# Mutating a nanobody against an Arthrobacter GNAT acetyltransferase

The target is an acetyltransferase (GNAT) domain-containing protein from Arthrobacter.

Target sequence: MARWHWSCRSITTPEAWTLLLGIWYDGVIIGCQDIGAKDFSVLKTVSTGSWLKQSAQGLGLGKEMRAAVVSYAFDHLRADIAESEAAAWNEKSLGVSRALGYELNGTYRTNWGPKVEEVQRVRLTPETFKRPNWTLKVEGHEPWARFLGLD

Starting nanobody, numbered sequentially rather than by an antibody scheme: QVQLVESGGGLVQAGGSLRLSCAASGRTFILIVMGWFRQAPGKEREFVAAIILDVDLTYYADSVKGRFTISRDNAKNTVYLQMNSLKPEDTAVYYCAAAVRLRGGPYFLHRADYWGQGTQVTVSS

All structures and binding effects here are inferred by computation, and none is observed in an experiment.

## F29L, F108E and H110R

My guess is that F29L, F108E and H110R together strengthen binding. In CDR3, Phe108 has no stable partner, whereas Glu108 hydrogen-bonds to the backbone of target Ala87. His110 only grazes target Trp112, but the longer Arg110 lies against that ring and forms a salt bridge with target Glu117. In CDR1, Leu29 gives up a backbone hydrogen bond to target Arg9 and just brushes target Ile11.

The new polar contacts are a plausible source of the gain, though no variant separates the three mutations. All three carry forward into the parent, the best design so far.

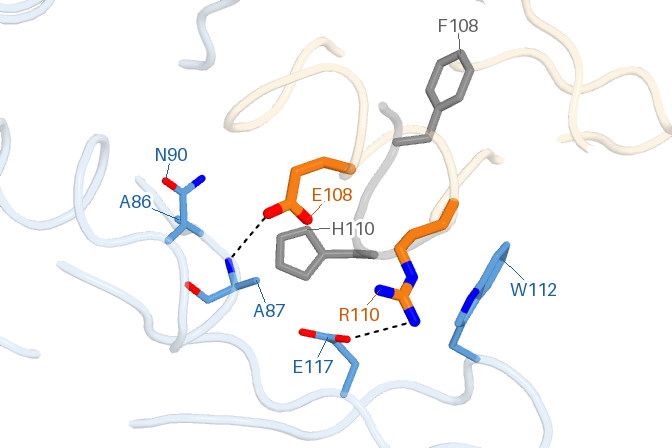
H110R and F108E near target Ala87, Trp112 and Glu117, with the old binder laid onto the new pose, old side chains in gray, new ones in orange and target residues in blue. Throughout, dashed lines are the polar contacts of just the one model drawn; some don't hold up in repeat predictions, and the text doesn't count them.

## Y107E

Per the model, Y107E probably does not alter affinity for the target. The parent's Tyr107, in CDR3, rests against target Trp89, which glutamate hardly reaches. Meanwhile, binder Tyr59 picks up target Gln54 and binder Glu108 settles against target Ala87. Either the aromatic contact is worth little or these additions offset its loss. The parent keeps Tyr107.

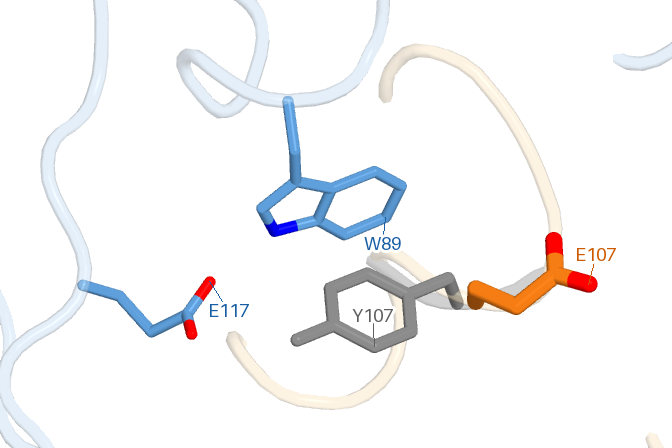
Y107E beside target Trp89 and Glu117.

## L29V, Y107M and R111Y

This variant combines L29V, Y107M and R111Y, and its predicted binding is much weaker than the parent's. Val29 skims target Ile11 as leucine does, and Met107 keeps the contact with target Trp89.

The larger chemical change is at CDR3 position 111, where arginine forms a salt bridge with target Glu85 and a hydrogen bond to target Tyr108. Tyrosine sits against target Ala87, Thr110 and Val119 but makes neither polar link. I suspect the lost charge pair, although this variant alone cannot assign blame. None of the mutations is kept.

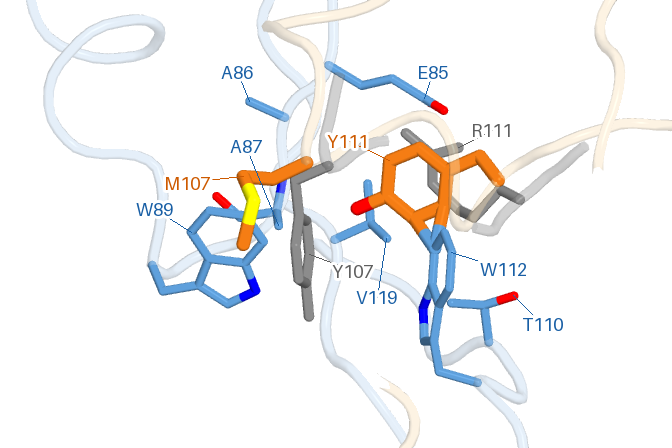
R111Y and Y107M among target Glu85, Ala87, Trp89, Thr110 and Val119.

## R101S

In the prediction, the R101S variant looks like a worse binder than the parent. Arg101 reaches from CDR3 across the target's strands, touching Thr18, pairing with Asp34 and hydrogen-bonding to both the side chain and backbone of Ser47. Serine is short and neutral, leaving only a faint contact with target Asp34.

Framework residues Phe37 and Arg45 also leave target Trp112. A few contacts appear elsewhere, including binder Arg103 against target Thr48, but they apparently fail to compensate. Arg101 stays.

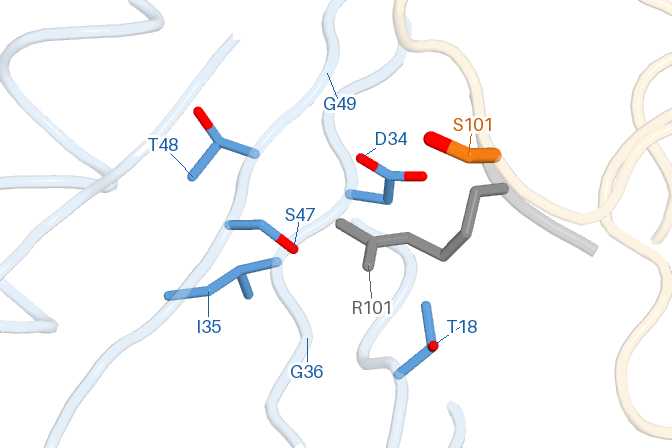
R101S near target Thr18, Asp34 and Ser47.

## R103G

With R103G, predicted binding deteriorates relative to the parent. This CDR3 residue forms a backbone-to-backbone hydrogen bond with target Ser50, and glycine preserves it. Binder Leu102 even adds a backbone hydrogen bond to target Trp51, so the contacts do not explain the result. Possibly a third consecutive glycine, ahead of Gly104 and Gly105, makes the loop more costly to order. The parent is unchanged.

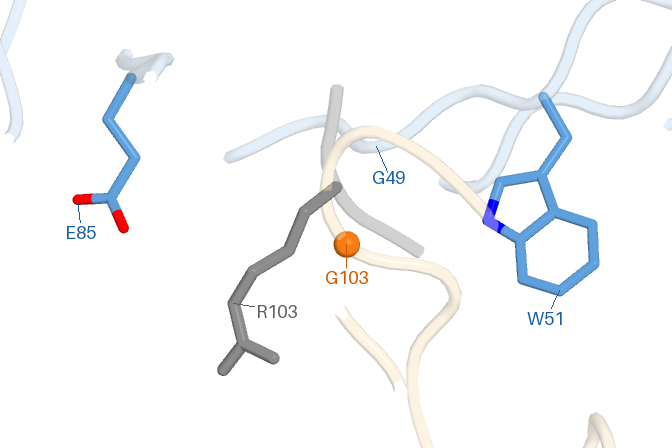
R103G with target Gly49, Trp51 and Glu85.

## R101G, G105D and P106Y

I expect the combination of R101G, G105D and P106Y to weaken binding. Gly101 loses the arginine's links to target Asp34 and Ser47. Asp105 trades a backbone hydrogen bond to target Trp51 for a hydrogen bond to target Ser50 and a salt bridge with target Arg66. Where Pro106 lies on target Trp51, Tyr106 instead meets the target's Ser50, Leu52, Gln57, Lys92 and Ser93.

The whole pose shifts, and binder Val33, Phe37 and Arg45 lose their tryptophan contacts. The new CDR3 interactions seem too little to replace the old ones, and the variant is dropped.

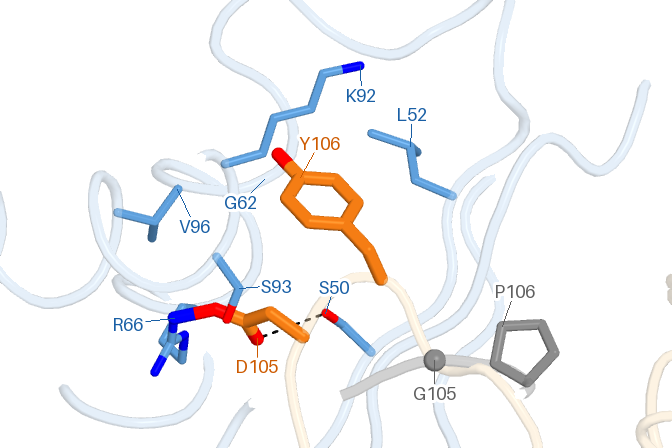
P106Y and G105D near target Ser50, Leu52, Arg66, Lys92 and Ser93, with the old binder laid onto the new pose.

## R111Y

Per the model, R111Y alone probably lowers affinity sharply. Tyr111 keeps the contact with target Val119, adds target Thr110 and hydrogen-bonds to target Glu117. It again lacks the salt bridge to target Glu85 and the hydrogen bond to target Tyr108.

This mutation is therefore enough to produce a drop like that of the earlier triple containing it. My reading is that this acidic spot needs a positive partner, which a neutral ring cannot supply. Arg111 stays.

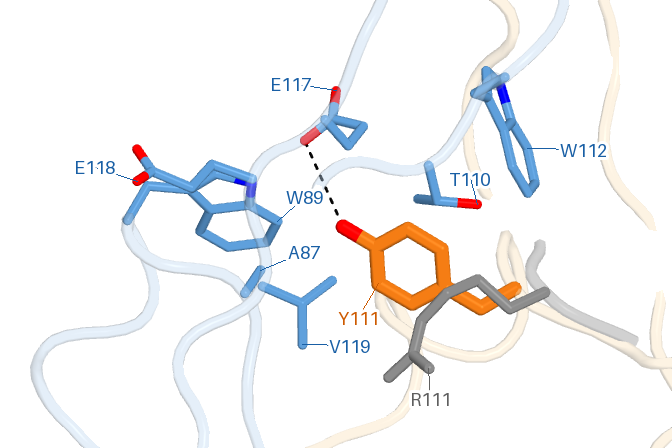
R111Y beside target Thr110, Glu117 and Val119.

## G105Y

The modelled G105Y variant looks like a poorer binder than the parent. Gly105 hydrogen-bonds through its backbone to target Trp51. Tyrosine loses that bond and makes only glancing contacts with the target's Ser50, Trp51, Gln57 and Asn90. The nearby backbone bond between binder Arg103 and target Ser50 also disappears. A bulky side chain probably keeps this part of CDR3 from lying close to the target, and the mutation is not kept.

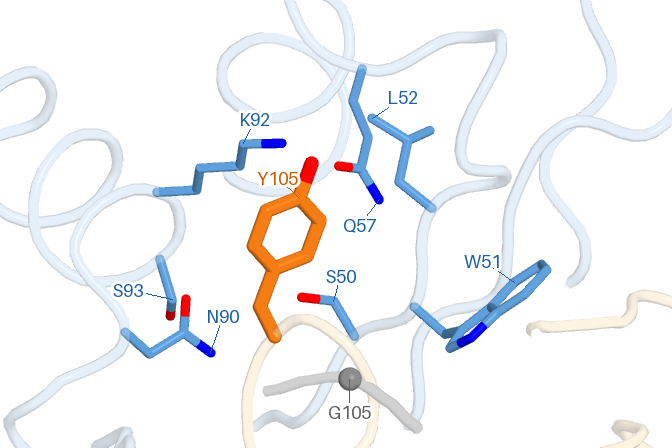
G105Y among target Ser50, Trp51, Gln57 and Asn90.

## E108D

With E108D, computed binding falls below the parent's. Binder Glu108 hydrogen-bonds to the backbone of target Ala87, while Asp108 finds no lasting contact. The charge is the same but the side chain is one methylene shorter, so reach is the likely issue. Even a conservative swap can matter when the partner is a backbone group held in a strand. Glu108 stays.

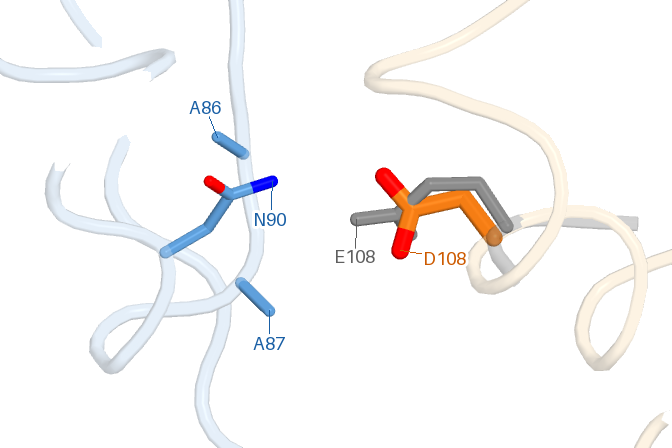
E108D near target Ala86, Ala87 and Asn90.

## D54E, R101S and Y107G

My prediction is that D54E, R101S and Y107G together weaken binding severely. In CDR2, Glu54 retains the aspartate's salt bridge to target Arg9 and its contact with target Leu20. Ser101 again loses the network around target Asp34, and Gly107 lets go of target Trp89. The pose shifts, with framework Phe37 and Arg45 coming off target Trp112.

The predicted loss exceeds that of R101S alone, which suggests that one or both of the other mutations add to the cost. All three are discarded.

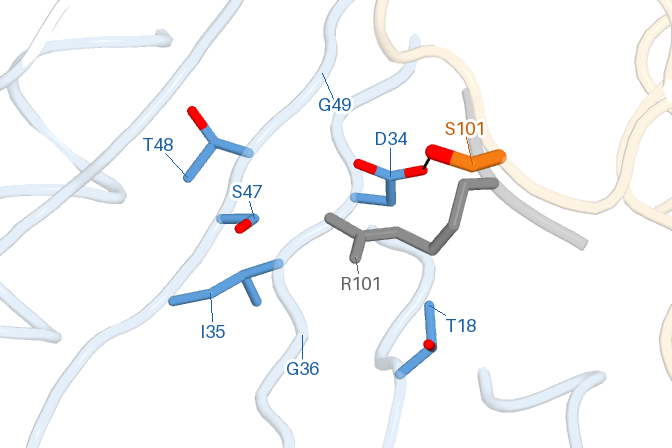
R101S in this triple variant, near target Thr18, Asp34 and Ser47.

## I30L

According to the model, I30L probably leaves affinity about where it is. Both isoleucine and leucine at this CDR1 position lean on Ile11, in a target loop. That hydrophobic contact seems indifferent to where the side chain branches. With no clear gain, the parent keeps Ile30.

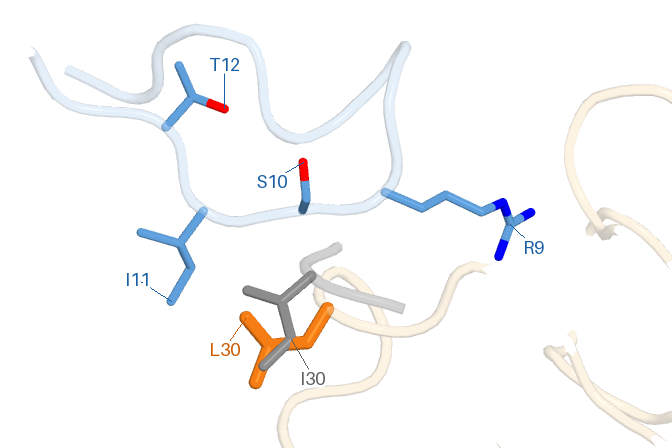
I30L beside target Arg9, Ser10, Ile11 and Thr12.

## R101G

Here R101G is assessed alone, and its predicted binding is far weaker than the parent's. No reliable pose emerges, so I cannot describe new contacts. Glycine removes the whole side chain that engages target Thr18, Asp34 and Ser47, and it may loosen CDR3 too.

The earlier triple containing R101G does keep a pose, perhaps because Asp105 and Tyr106 offer other attachments. Still, every variant lacking Arg101 is predicted to bind less well, and the arginine stays.

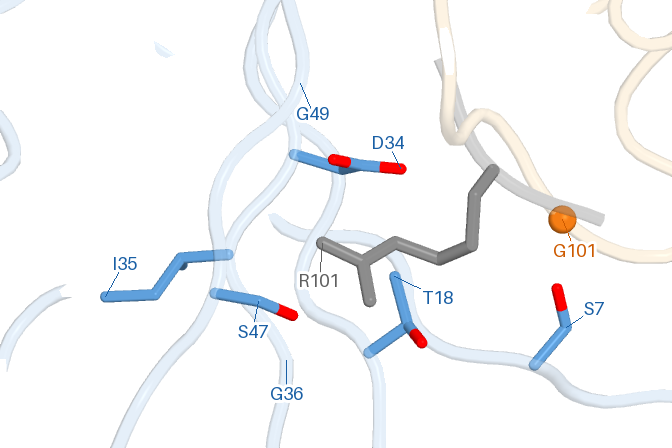
R101G with target Thr18, Asp34 and Ser47.

## G105V

The G105V variant looks, by computation, like a worse binder than the parent. Like tyrosine, valine loses the backbone hydrogen bond to target Trp51 and only brushes the target's Ser50, Trp51 and Asn90. Binder Leu102 also comes away from target Leu20. Since even this modest side chain is unfavorable, I infer that the position depends on glycine's small size or backbone freedom. Gly105 stays.

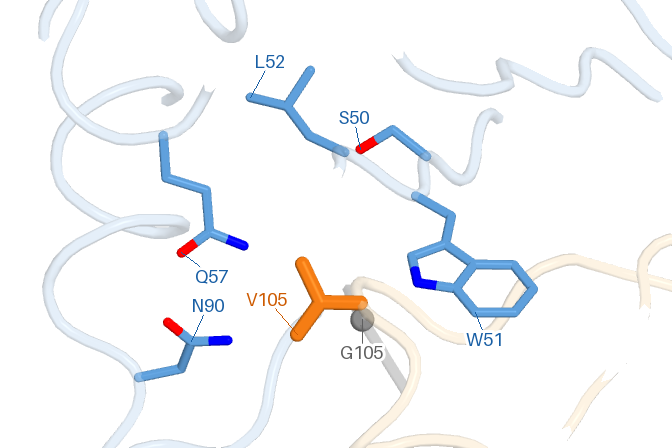
G105V near target Ser50, Trp51 and Asn90.

## L57G, Y59K and L102I

With L57G, Y59K and L102I, predicted binding deteriorates badly, and the nanobody cannot be placed with confidence. In the parent's CDR2, Leu57 touches target Gly31 and Tyr59 covers target Trp51, Leu52 and Lys53. In CDR3, Leu102 nestles among the target's Leu20, Cys32, Gln33, Asp34, Gly49 and Trp51, with a backbone hydrogen bond to Asp34.

Removing a side chain, placing a positive charge near target Lys53 and moving a branch point in a snug site could each hurt. Their effects cannot be separated here, and none is carried forward.

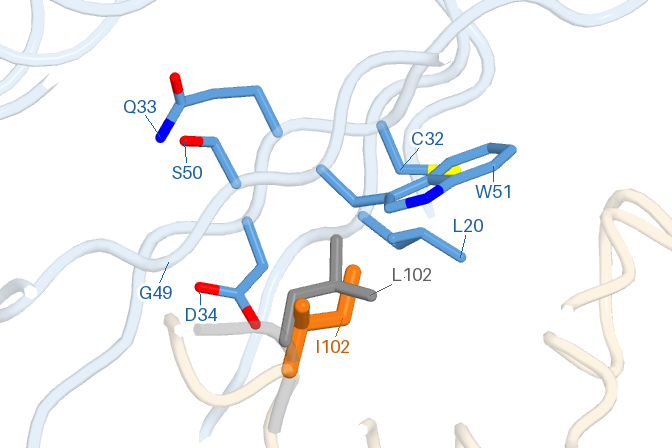
L102I among target Leu20, Cys32, Asp34, Gly49 and Trp51.

## G104D

My guess from the prediction is that G104D strengthens binding. Gly104, in CDR3, offers only a backbone hydrogen bond to target Asn90. Aspartate keeps it and adds a salt bridge with target Arg66, plus hydrogen bonds to target Ser93 and the backbone of target Ser50. Next door, binder Arg103 switches its backbone bond from target Ser50 to Trp51.

The short carboxylate appears well matched to this polar, positively charged site. Asp105 reaches the same target residues in an earlier triple, but here they are engaged with Arg101 and Pro106 still in place. This variant becomes the parent.

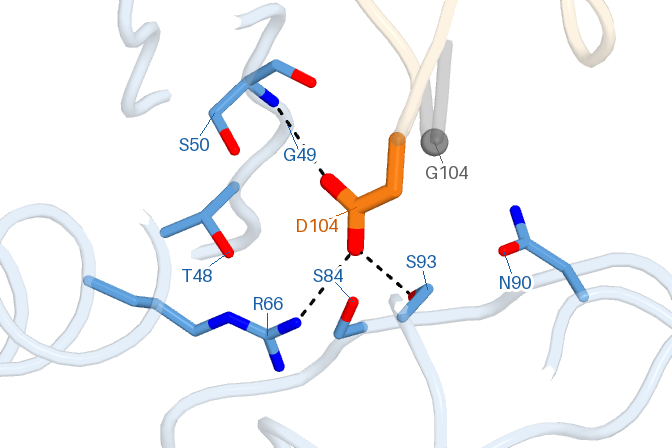
G104D among target Ser50, Arg66, Asn90 and Ser93.

## Y59H

Per the model, Y59H probably boosts affinity over the new parent. Tyr59, in CDR2, lies along target Trp51, Leu52 and Lys53 and hydrogen-bonds to the backbone of the latter two. The smaller histidine only skims target Trp51 and Gln54.

Around it, binder Leu57 gains contact with target Trp51, binder Arg103 regains its backbone bond to target Ser50, and both Arg103 and Gly105 lose their bonds to that tryptophan. The contacts do not readily explain the gain, though a smaller ring may let its neighbors settle better. Y59H is kept.

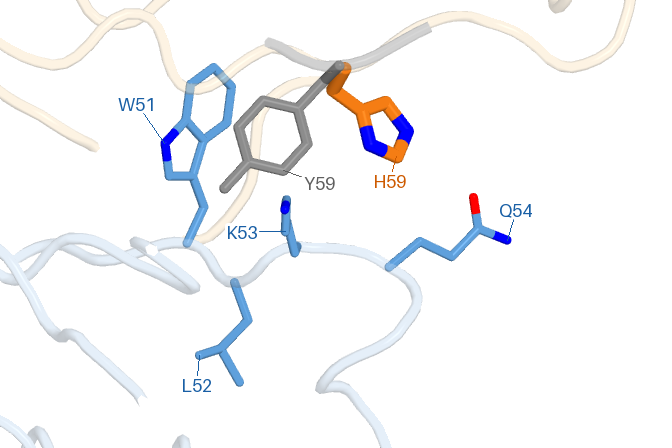
Y59H beside target Trp51, Leu52, Lys53 and Gln54.

## The resulting design

The best design overall carries F29L, Y59H, G104D, F108E and H110R. It is predicted to bind far better than the starting nanobody, and its interface is modelled with confidence.

Final sequence: QVQLVESGGGLVQAGGSLRLSCAASGRTLILIVMGWFRQAPGKEREFVAAIILDVDLTHYADSVKGRFTISRDNAKNTVYLQMNSLKPEDTAVYYCAAAVRLRDGPYELRRADYWGQGTQVTVSS

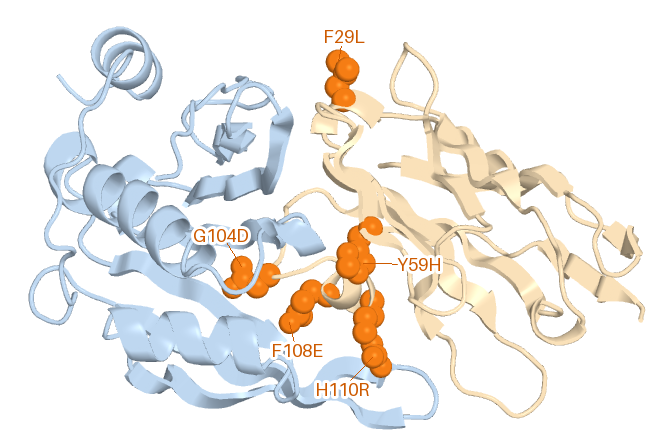
The whole final complex, with the target in pale blue, the binder in pale orange and the side chains that differ from the start as orange spheres.

## What this target wants from a binder

The predictions favor a CDR3 that matches the target's charges: Arg101 for target Asp34, Arg111 for target Glu85 and Asp104 for target Arg66. Binder position 108 does better with glutamate than aspartate, apparently because it reaches the backbone of target Ala87. Binder Arg110 pairs with target Glu117, although its contribution is never isolated.

The modelled packing centers on target Trp51, surrounded by binder Val33, Ala50, Ile52, Leu57 and Pro106, with Leu102 seated on the neighboring strands. Target Trp112 meets framework Phe37, Arg45 and Trp115. The predictions prefer histidine to tyrosine at binder position 59, while I30L and Y107E make little difference.

They argue against removing the arginine at binder position 101 or 111, shortening Glu108, or adding bulk at Gly105. Glycine has to be judged site by site: it is favored at 105, worse than arginine at 103, and outdone at 104 by an aspartate with polar partners in reach.